Substitutions in a nanobody against a viral GroES

The target is co-chaperonin GroES from an uncultured virus: MENIPITPLADRVLIQPIEAEESTYGNIVVPDMGKDRPDFGNVLAVGPGRYDNNGNLVPMRVEVGQKVIMPKYGANTVEIEGEEYVLASESEILGVVNQ

The starting nanobody, numbered sequentially along the chain: EVQLVESGGGLVQAGGSLRLSCAASGSVTGVVAMGWYRQAPGKQRVVVASITSRGTLRYSNSVKGRFTISRDNAKNTVYLQMNSLKPEDTAVYYCWLLLFRRGKYWGQGTQVTVSS

All structures and changes in binding below are computed predictions, not measurements.

Variant 1 combines W96M and F100L in the nanobody's CDR3. Trp96 rests on the target's Gly65, and Phe100 on its Pro5, Leu44 and Tyr85. After these substitutions, predicted affinity is about the same. Met96 only grazes Gly65 and Leu100 keeps Pro5 and Leu44, so smaller hydrophobic side chains seem tolerable here. The starting design remains the incumbent.

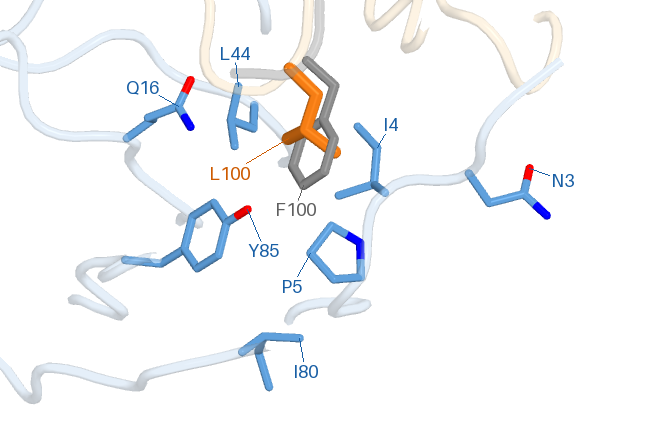
F100L near target Pro5, Leu44 and Tyr85, with the old side chain gray, the new one orange and target residues blue. In every panel, a dashed line is a polar contact in that particular model; some don't hold up in repeat predictions, and the text doesn't count them.

Variant 2 makes L98Y and R101K in CDR3. Leu98 contacts the target's Asn42, while Arg101 forms a salt bridge with Glu81, touches Glu83, and hydrogen-bonds to Tyr85 and the Ile80 backbone. Introducing the pair is predicted to lower binding. No reliable pose emerges. Tyrosine may be too bulky, or lysine may fail to reproduce arginine's hydrogen bonds.

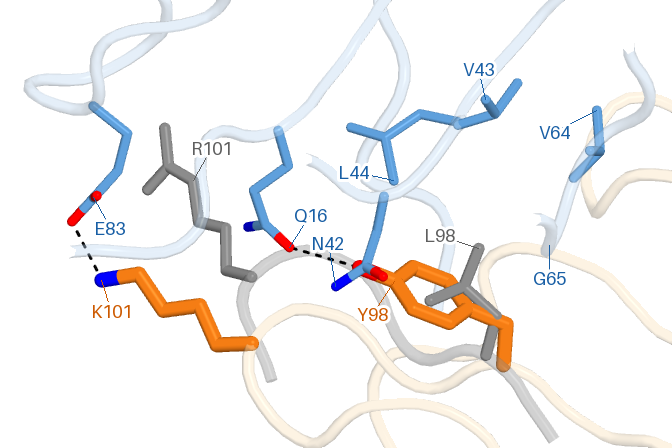
R101K and L98Y, with target Gln16, Asn42 and Glu83.

Variant 3 pairs F100L with R102T in CDR3. Phe100 lies against the target's Pro5, Leu44 and Tyr85, and Arg102 just brushes Gln16. The computed call is improved binding. Leu100 retains Pro5 and Tyr85, Thr102 stays peripheral, and Arg101 gains a salt bridge with target Glu83. That charge pairing may help, though neither substitution can take sole credit. This becomes the incumbent.

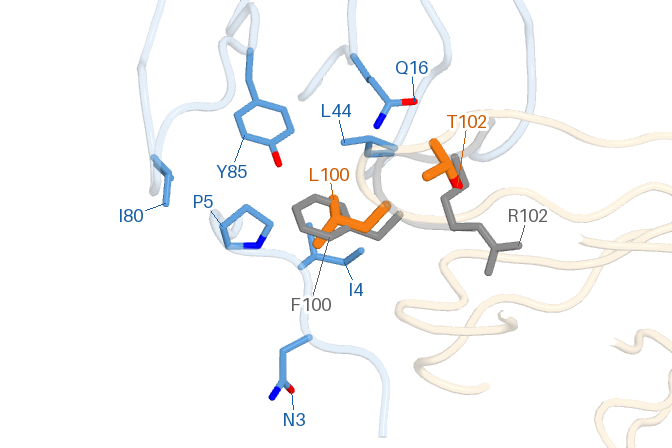
F100L and R102T, with target Pro5, Gln16 and Tyr85.

Variant 4 has V31K in CDR1 and R58K in CDR2. Val31 touches the target's Glu2, and Arg58 its Glu63. With both substitutions, predicted affinity is much lower. The complex cannot be modelled with confidence, so the cause is unclear, but offering lysines to these glutamates is apparently not enough.

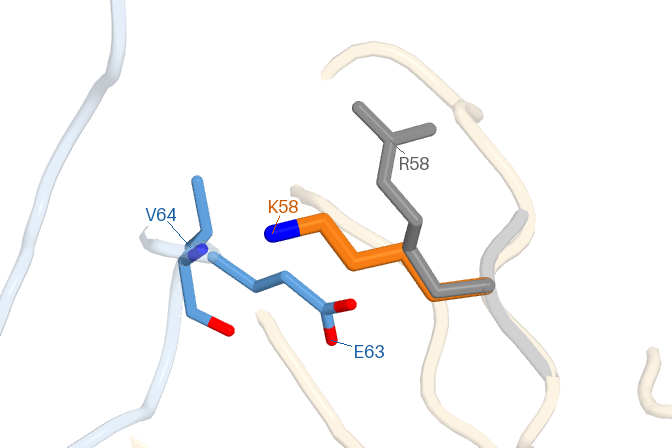
R58K near target Glu63 and Val64, laid onto the earlier design's pose.

Variant 5 makes L99V and R101G in CDR3. Leu99 hardly reaches the target's Gln16, whereas Arg101 forms salt bridges with Glu81 and Glu83. These substitutions are expected to reduce binding sharply. There is no dependable pose. Losing the charge pairing is the likelier cause, although Val99 may contribute.

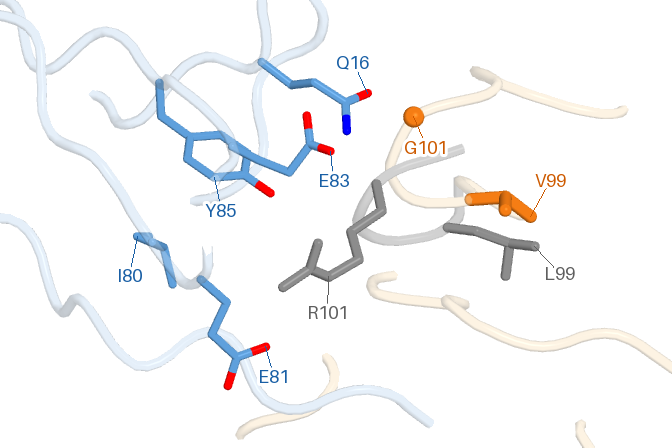
R101G and L99V, with target Gln16, Glu81 and Glu83.

Variant 6 combines L98T and R101M. Leu98 sits against the target's Asn42 and Leu44, and Arg101 pairs with Glu81 and Glu83. Binding is modelled as far weaker than the incumbent's, with no trustworthy placement on the target. Methionine is long but uncharged, and threonine offers less hydrophobic surface than leucine, so either could be responsible.

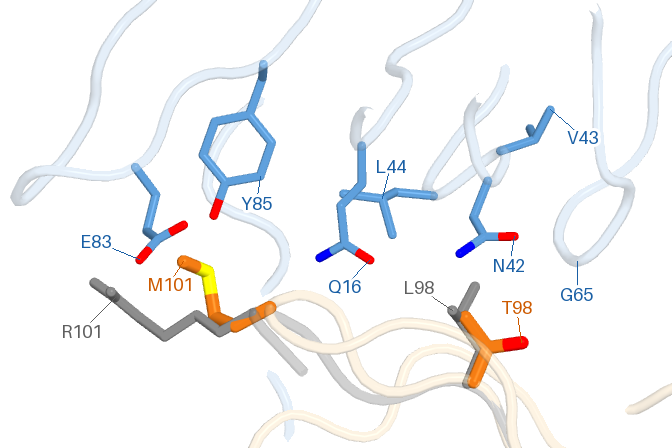
R101M and L98T near target Asn42, Leu44 and Glu83, superimposed on the earlier design's pose.

Variant 7 has M34V in CDR1 and T52D in CDR2. Met34 has no consistent target contact, and Thr52 rests on the target's Val64. After the substitutions, predicted affinity is higher. The nanobody repositions: Asp52 touches Ala45 as well as Val64, and Val34 grazes Met1. The binder's Val31 gains a backbone-to-backbone hydrogen bond with Glu2, while its Val47 and Ser50 meet Glu63 and Val64, respectively. The benefit may come from this overall reseating, and both substitutions carry forward.

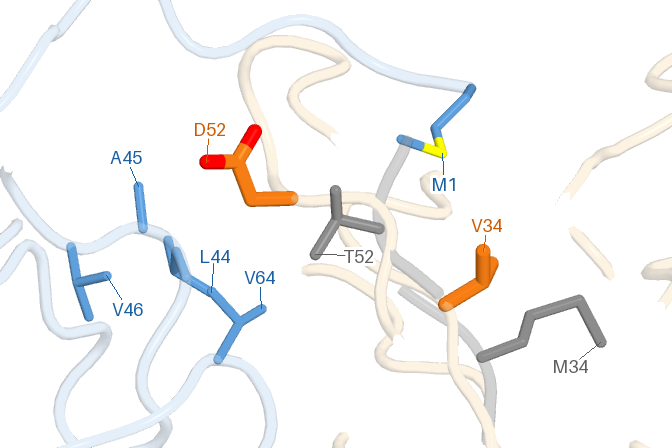
T52D and M34V, with target Met1, Ala45 and Val64.

Variant 8 is S53Y in CDR2. Ser53 lies against the target's Ile4 and Leu44 and makes backbone hydrogen bonds with both. Introducing tyrosine is predicted to raise binding. Tyr53 contacts Ile4, Leu14, Leu44 and Ala45 and hydrogen-bonds to the Ile6 backbone, while the binder's Arg58 gains a salt bridge with Glu63. The ring probably fills a hydrophobic patch that serine leaves mostly empty, with the hydroxyl supplying a polar anchor. This is the new incumbent.

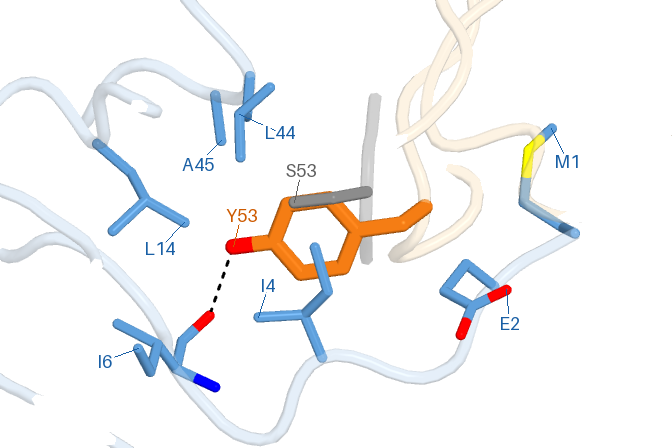
S53Y among target Ile4, Ile6, Leu14, Leu44 and Ala45.

Variant 9 is K104H in CDR3. Lys104 hydrogen-bonds to the target's Gln99 and Gly65 backbone. The prediction is greatly weakened binding. His104 keeps the Gly65 bond but not the one to Gln99, and the binder's Ser50, Tyr53 and Leu98 lose contact with Val64, Leu44 and Asn42, respectively. With these neighbors, the shorter, stiffer side chain seems to unsettle the wider interface.

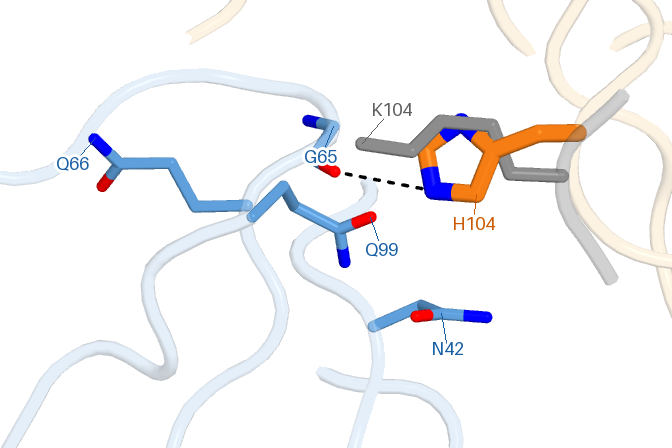
K104H, with target Asn42, Gly65 and Gln99.

Variant 10 combines R58K in CDR2 with L100G in CDR3. Arg58 touches the target's Val46 and forms a salt bridge with Glu63, while Leu100 contacts Glu2, Gln16 and Glu83. After these substitutions, computed affinity is far lower and no convincing pose is found. Glycine removes the packing side chain and may loosen the loop, but R58K, shared with variant 4, is also suspect.

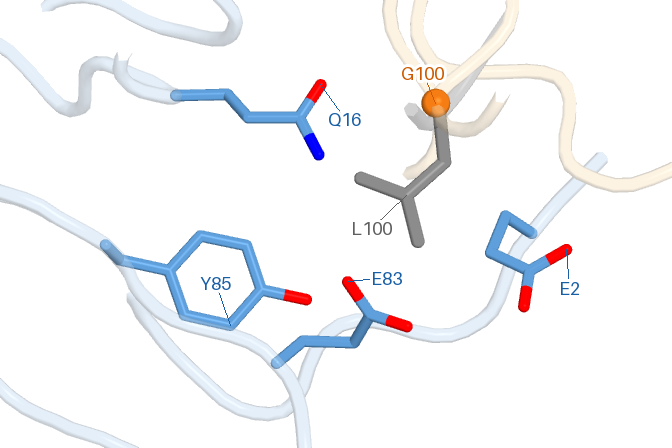
L100G near target Glu2, Gln16 and Glu83, overlaid on the earlier design's pose.

Variant 11 is L100F, restoring the original residue where Leu100 meets the target's Glu2, Gln16 and Glu83. Introducing it is expected to lower binding. Phe100 reaches Ile4, Pro5, Leu14, Leu44, Ile80 and Tyr85, but the pose moves. The binder's Tyr37 loses its hydrogen bond to the Gly65 backbone, and its Val32 and Val47 leave Glu2 and Glu63. Richer local packing apparently comes at the expense of the fit elsewhere.

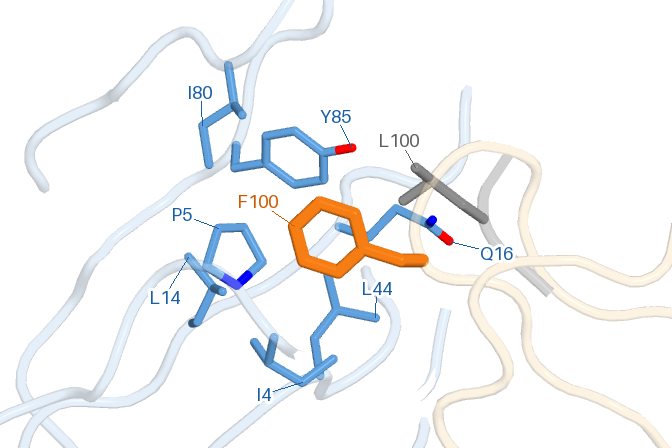
L100F among target Ile4, Pro5, Leu14, Leu44, Ile80 and Tyr85.

Variant 12 pairs W96M with K104H. Trp96 lies on the target's Val64 and Gly65, and Lys104 bonds to Gly65 and Gln99. The computed call is better binding than the incumbent's. Met96 scarcely touches Gly65, while His104 holds the Gly65 backbone bond and contacts Asn42. In the framework, Tyr37 gains a hydrogen bond to the Val64 backbone and Trp106 meets Gln99. Since K104H alone fares badly, the smaller Met96 plausibly makes room for this arrangement. Both carry forward.

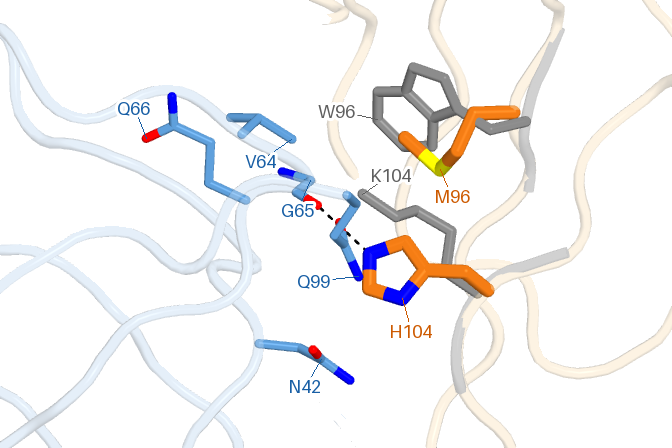
K104H and W96M, with target Asn42, Val64, Gly65 and Gln99.

Variant 13 is L99F in CDR3, where Leu99 only skims the target's Gln16. After the substitution, predicted affinity is essentially unchanged. Phe99 is equally peripheral, so the ring probably has little to pack against. The incumbent keeps leucine.

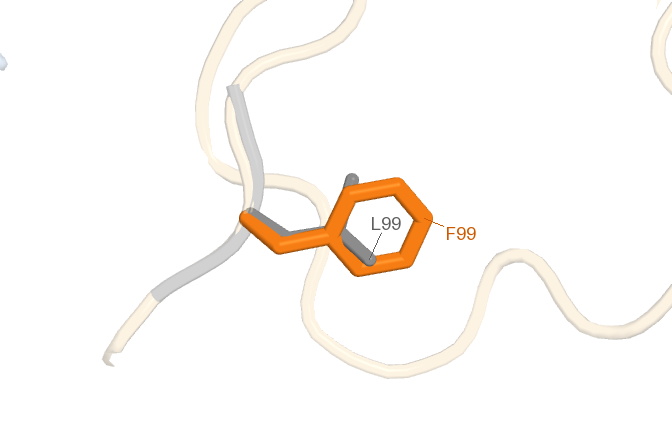
L99F, with no target residue close enough to be drawn.

Variant 14 makes V31D in CDR1 and D52G in CDR2. Val31 touches the target's Met1 and shares a backbone hydrogen bond with Glu2, and Asp52 rests on Val64. The pair is predicted to weaken binding severely, and the pose is uncertain. Asp31 might repel Glu2, while Gly52 would give up side-chain packing and make CDR2 more flexible.

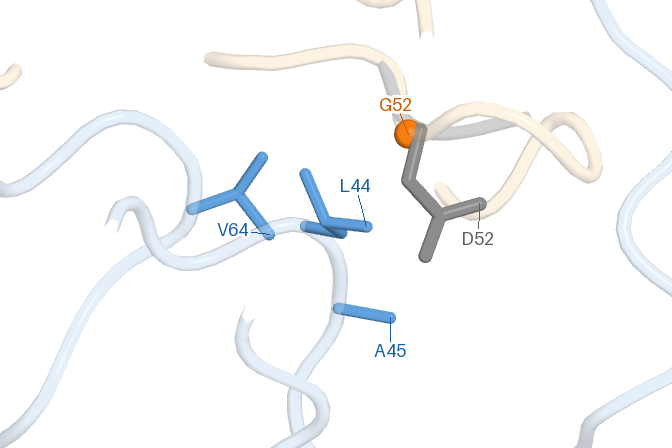
D52G near target Leu44, Ala45 and Val64, placed on the earlier design's pose.

Variant 15 is L100F on the present incumbent, whose Leu100 contacts the target's Gln16 and Glu83. Modelled binding is much weaker. Phe100 adds Glu2, Ile4 and Tyr85, but the binder's Arg58 loses its Glu63 salt bridge and Arg54 its hydrogen bond to the Val46 backbone. As in variant 11, the ring seems to disturb distant contacts.

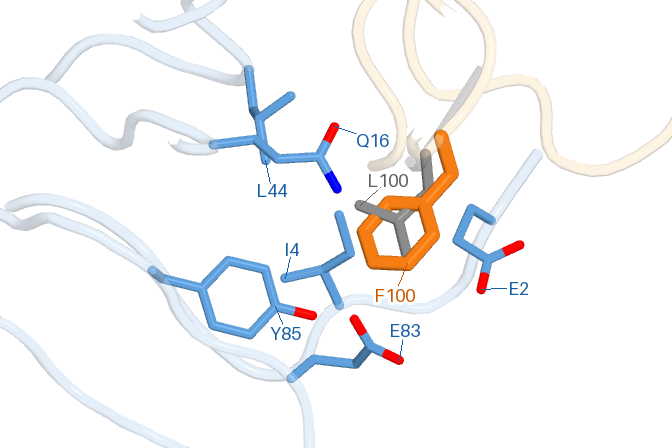
L100F, with target Glu2, Ile4, Gln16, Glu83 and Tyr85.

Variant 16 is R101F. Arg101 forms a salt bridge with the target's Glu83 and a backbone hydrogen bond to Gln16. After the substitution, predicted affinity is far lower. Phe101 still touches Glu83 but makes neither polar interaction, and the binder's Tyr37 loses its Gly65 bond. Made alone, this change supports arginine's role as an anchor that bulk cannot replace.

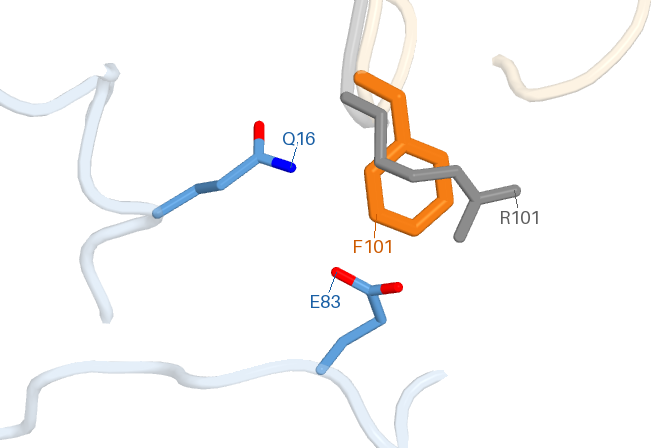
R101F beside target Gln16 and Glu83.

Variant 17 is G103N in CDR3, where Gly103 makes only glancing contact with the target's Asn42. Introducing asparagine is expected to cut binding substantially. Asn103 finds no lasting partner, and the binder's Tyr37 and Leu100 lose their interactions with Gly65 and Gln16. Direct contacts at 103 explain little, so perhaps the loop needs glycine's backbone freedom.

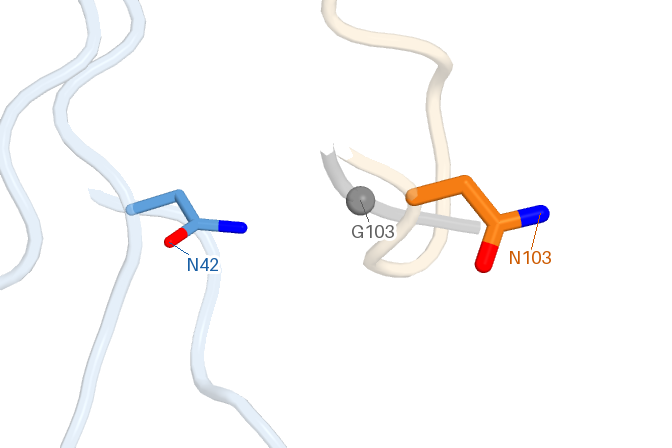
G103N near target Asn42.

Variant 18 combines D52G and R101K. Asp52 contacts the target's Val64, and Arg101 engages Gln16 and Glu83. The prediction is far weaker binding, without a credible pose. Lysine keeps the charge but lacks arginine's flat, multi-donor guanidinium group. That may matter, although D52G also appears in variant 14 and could account for the loss.

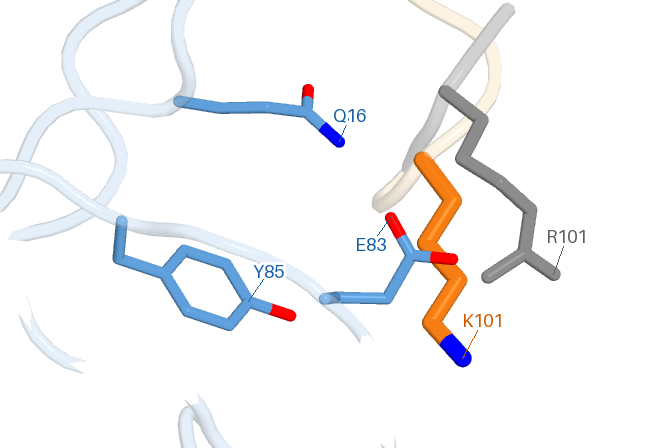
R101K, with target Gln16, Glu83 and Tyr85.

Variant 19 makes M96Y and L98Q in CDR3. Met96 lightly touches the target's Gly65, and Leu98 sits against Asn42. After these substitutions, computed affinity is much lower and the binding mode is unresolved. Tyrosine may bring back crowding near His104, or glutamine may be too polar to replace leucine.

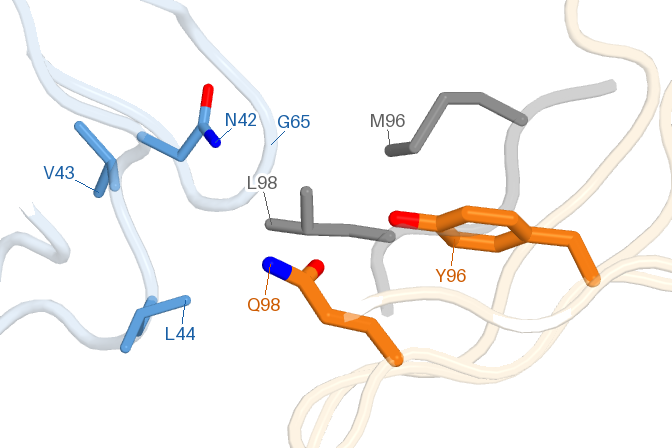
L98Q and M96Y, with target Asn42, Leu44 and Gly65.

The best design is variant 12, carrying M34V, T52D, S53Y, W96M, F100L, R102T and K104H. It is predicted to bind far better than the start, with moderate confidence in its interface.

Final sequence: EVQLVESGGGLVQAGGSLRLSCAASGSVTGVVAVGWYRQAPGKQRVVVASIDYRGTLRYSNSVKGRFTISRDNAKNTVYLQMNSLKPEDTAVYYCMLLLLRTGHYWGQGTQVTVSS

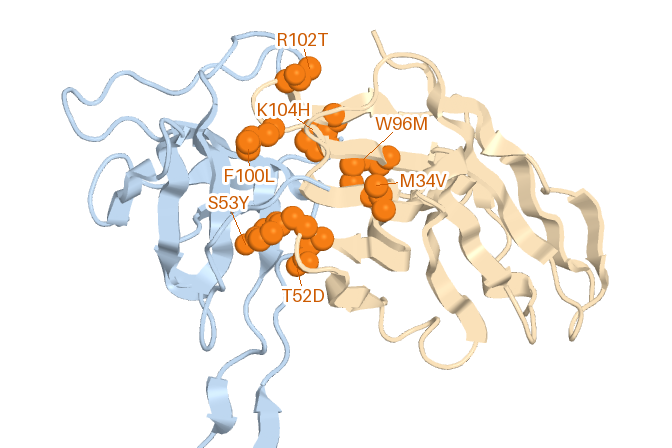
The final complex, with the target pale blue, the binder pale orange and side chains that differ from the start as orange spheres.

For this target, the predictions favor tyrosine at binder position 53, covering the hydrophobic patch of Ile4, Leu14, Leu44 and Ala45, and arginine at 101, paired with Glu83. Around these, Val31 holds the target's N-terminus, Asp52 contacts Val64, Arg58 pairs with Glu63, and Leu98 rests on Asn42. Those choices are less certain, because they are only ever changed alongside another residue. Binder Tyr37 and His104 supply hydrogen bonds to the backbone at Val64 and Gly65, with histidine favored only when accompanied by Met96.

The models also favor leucine at 100 and glycine at 103, while 99 accepts leucine or phenylalanine. They argue against replacing Arg101, and against phenylalanine at 100 once Tyr53 is present, where extra local packing appears to cost polar interactions elsewhere.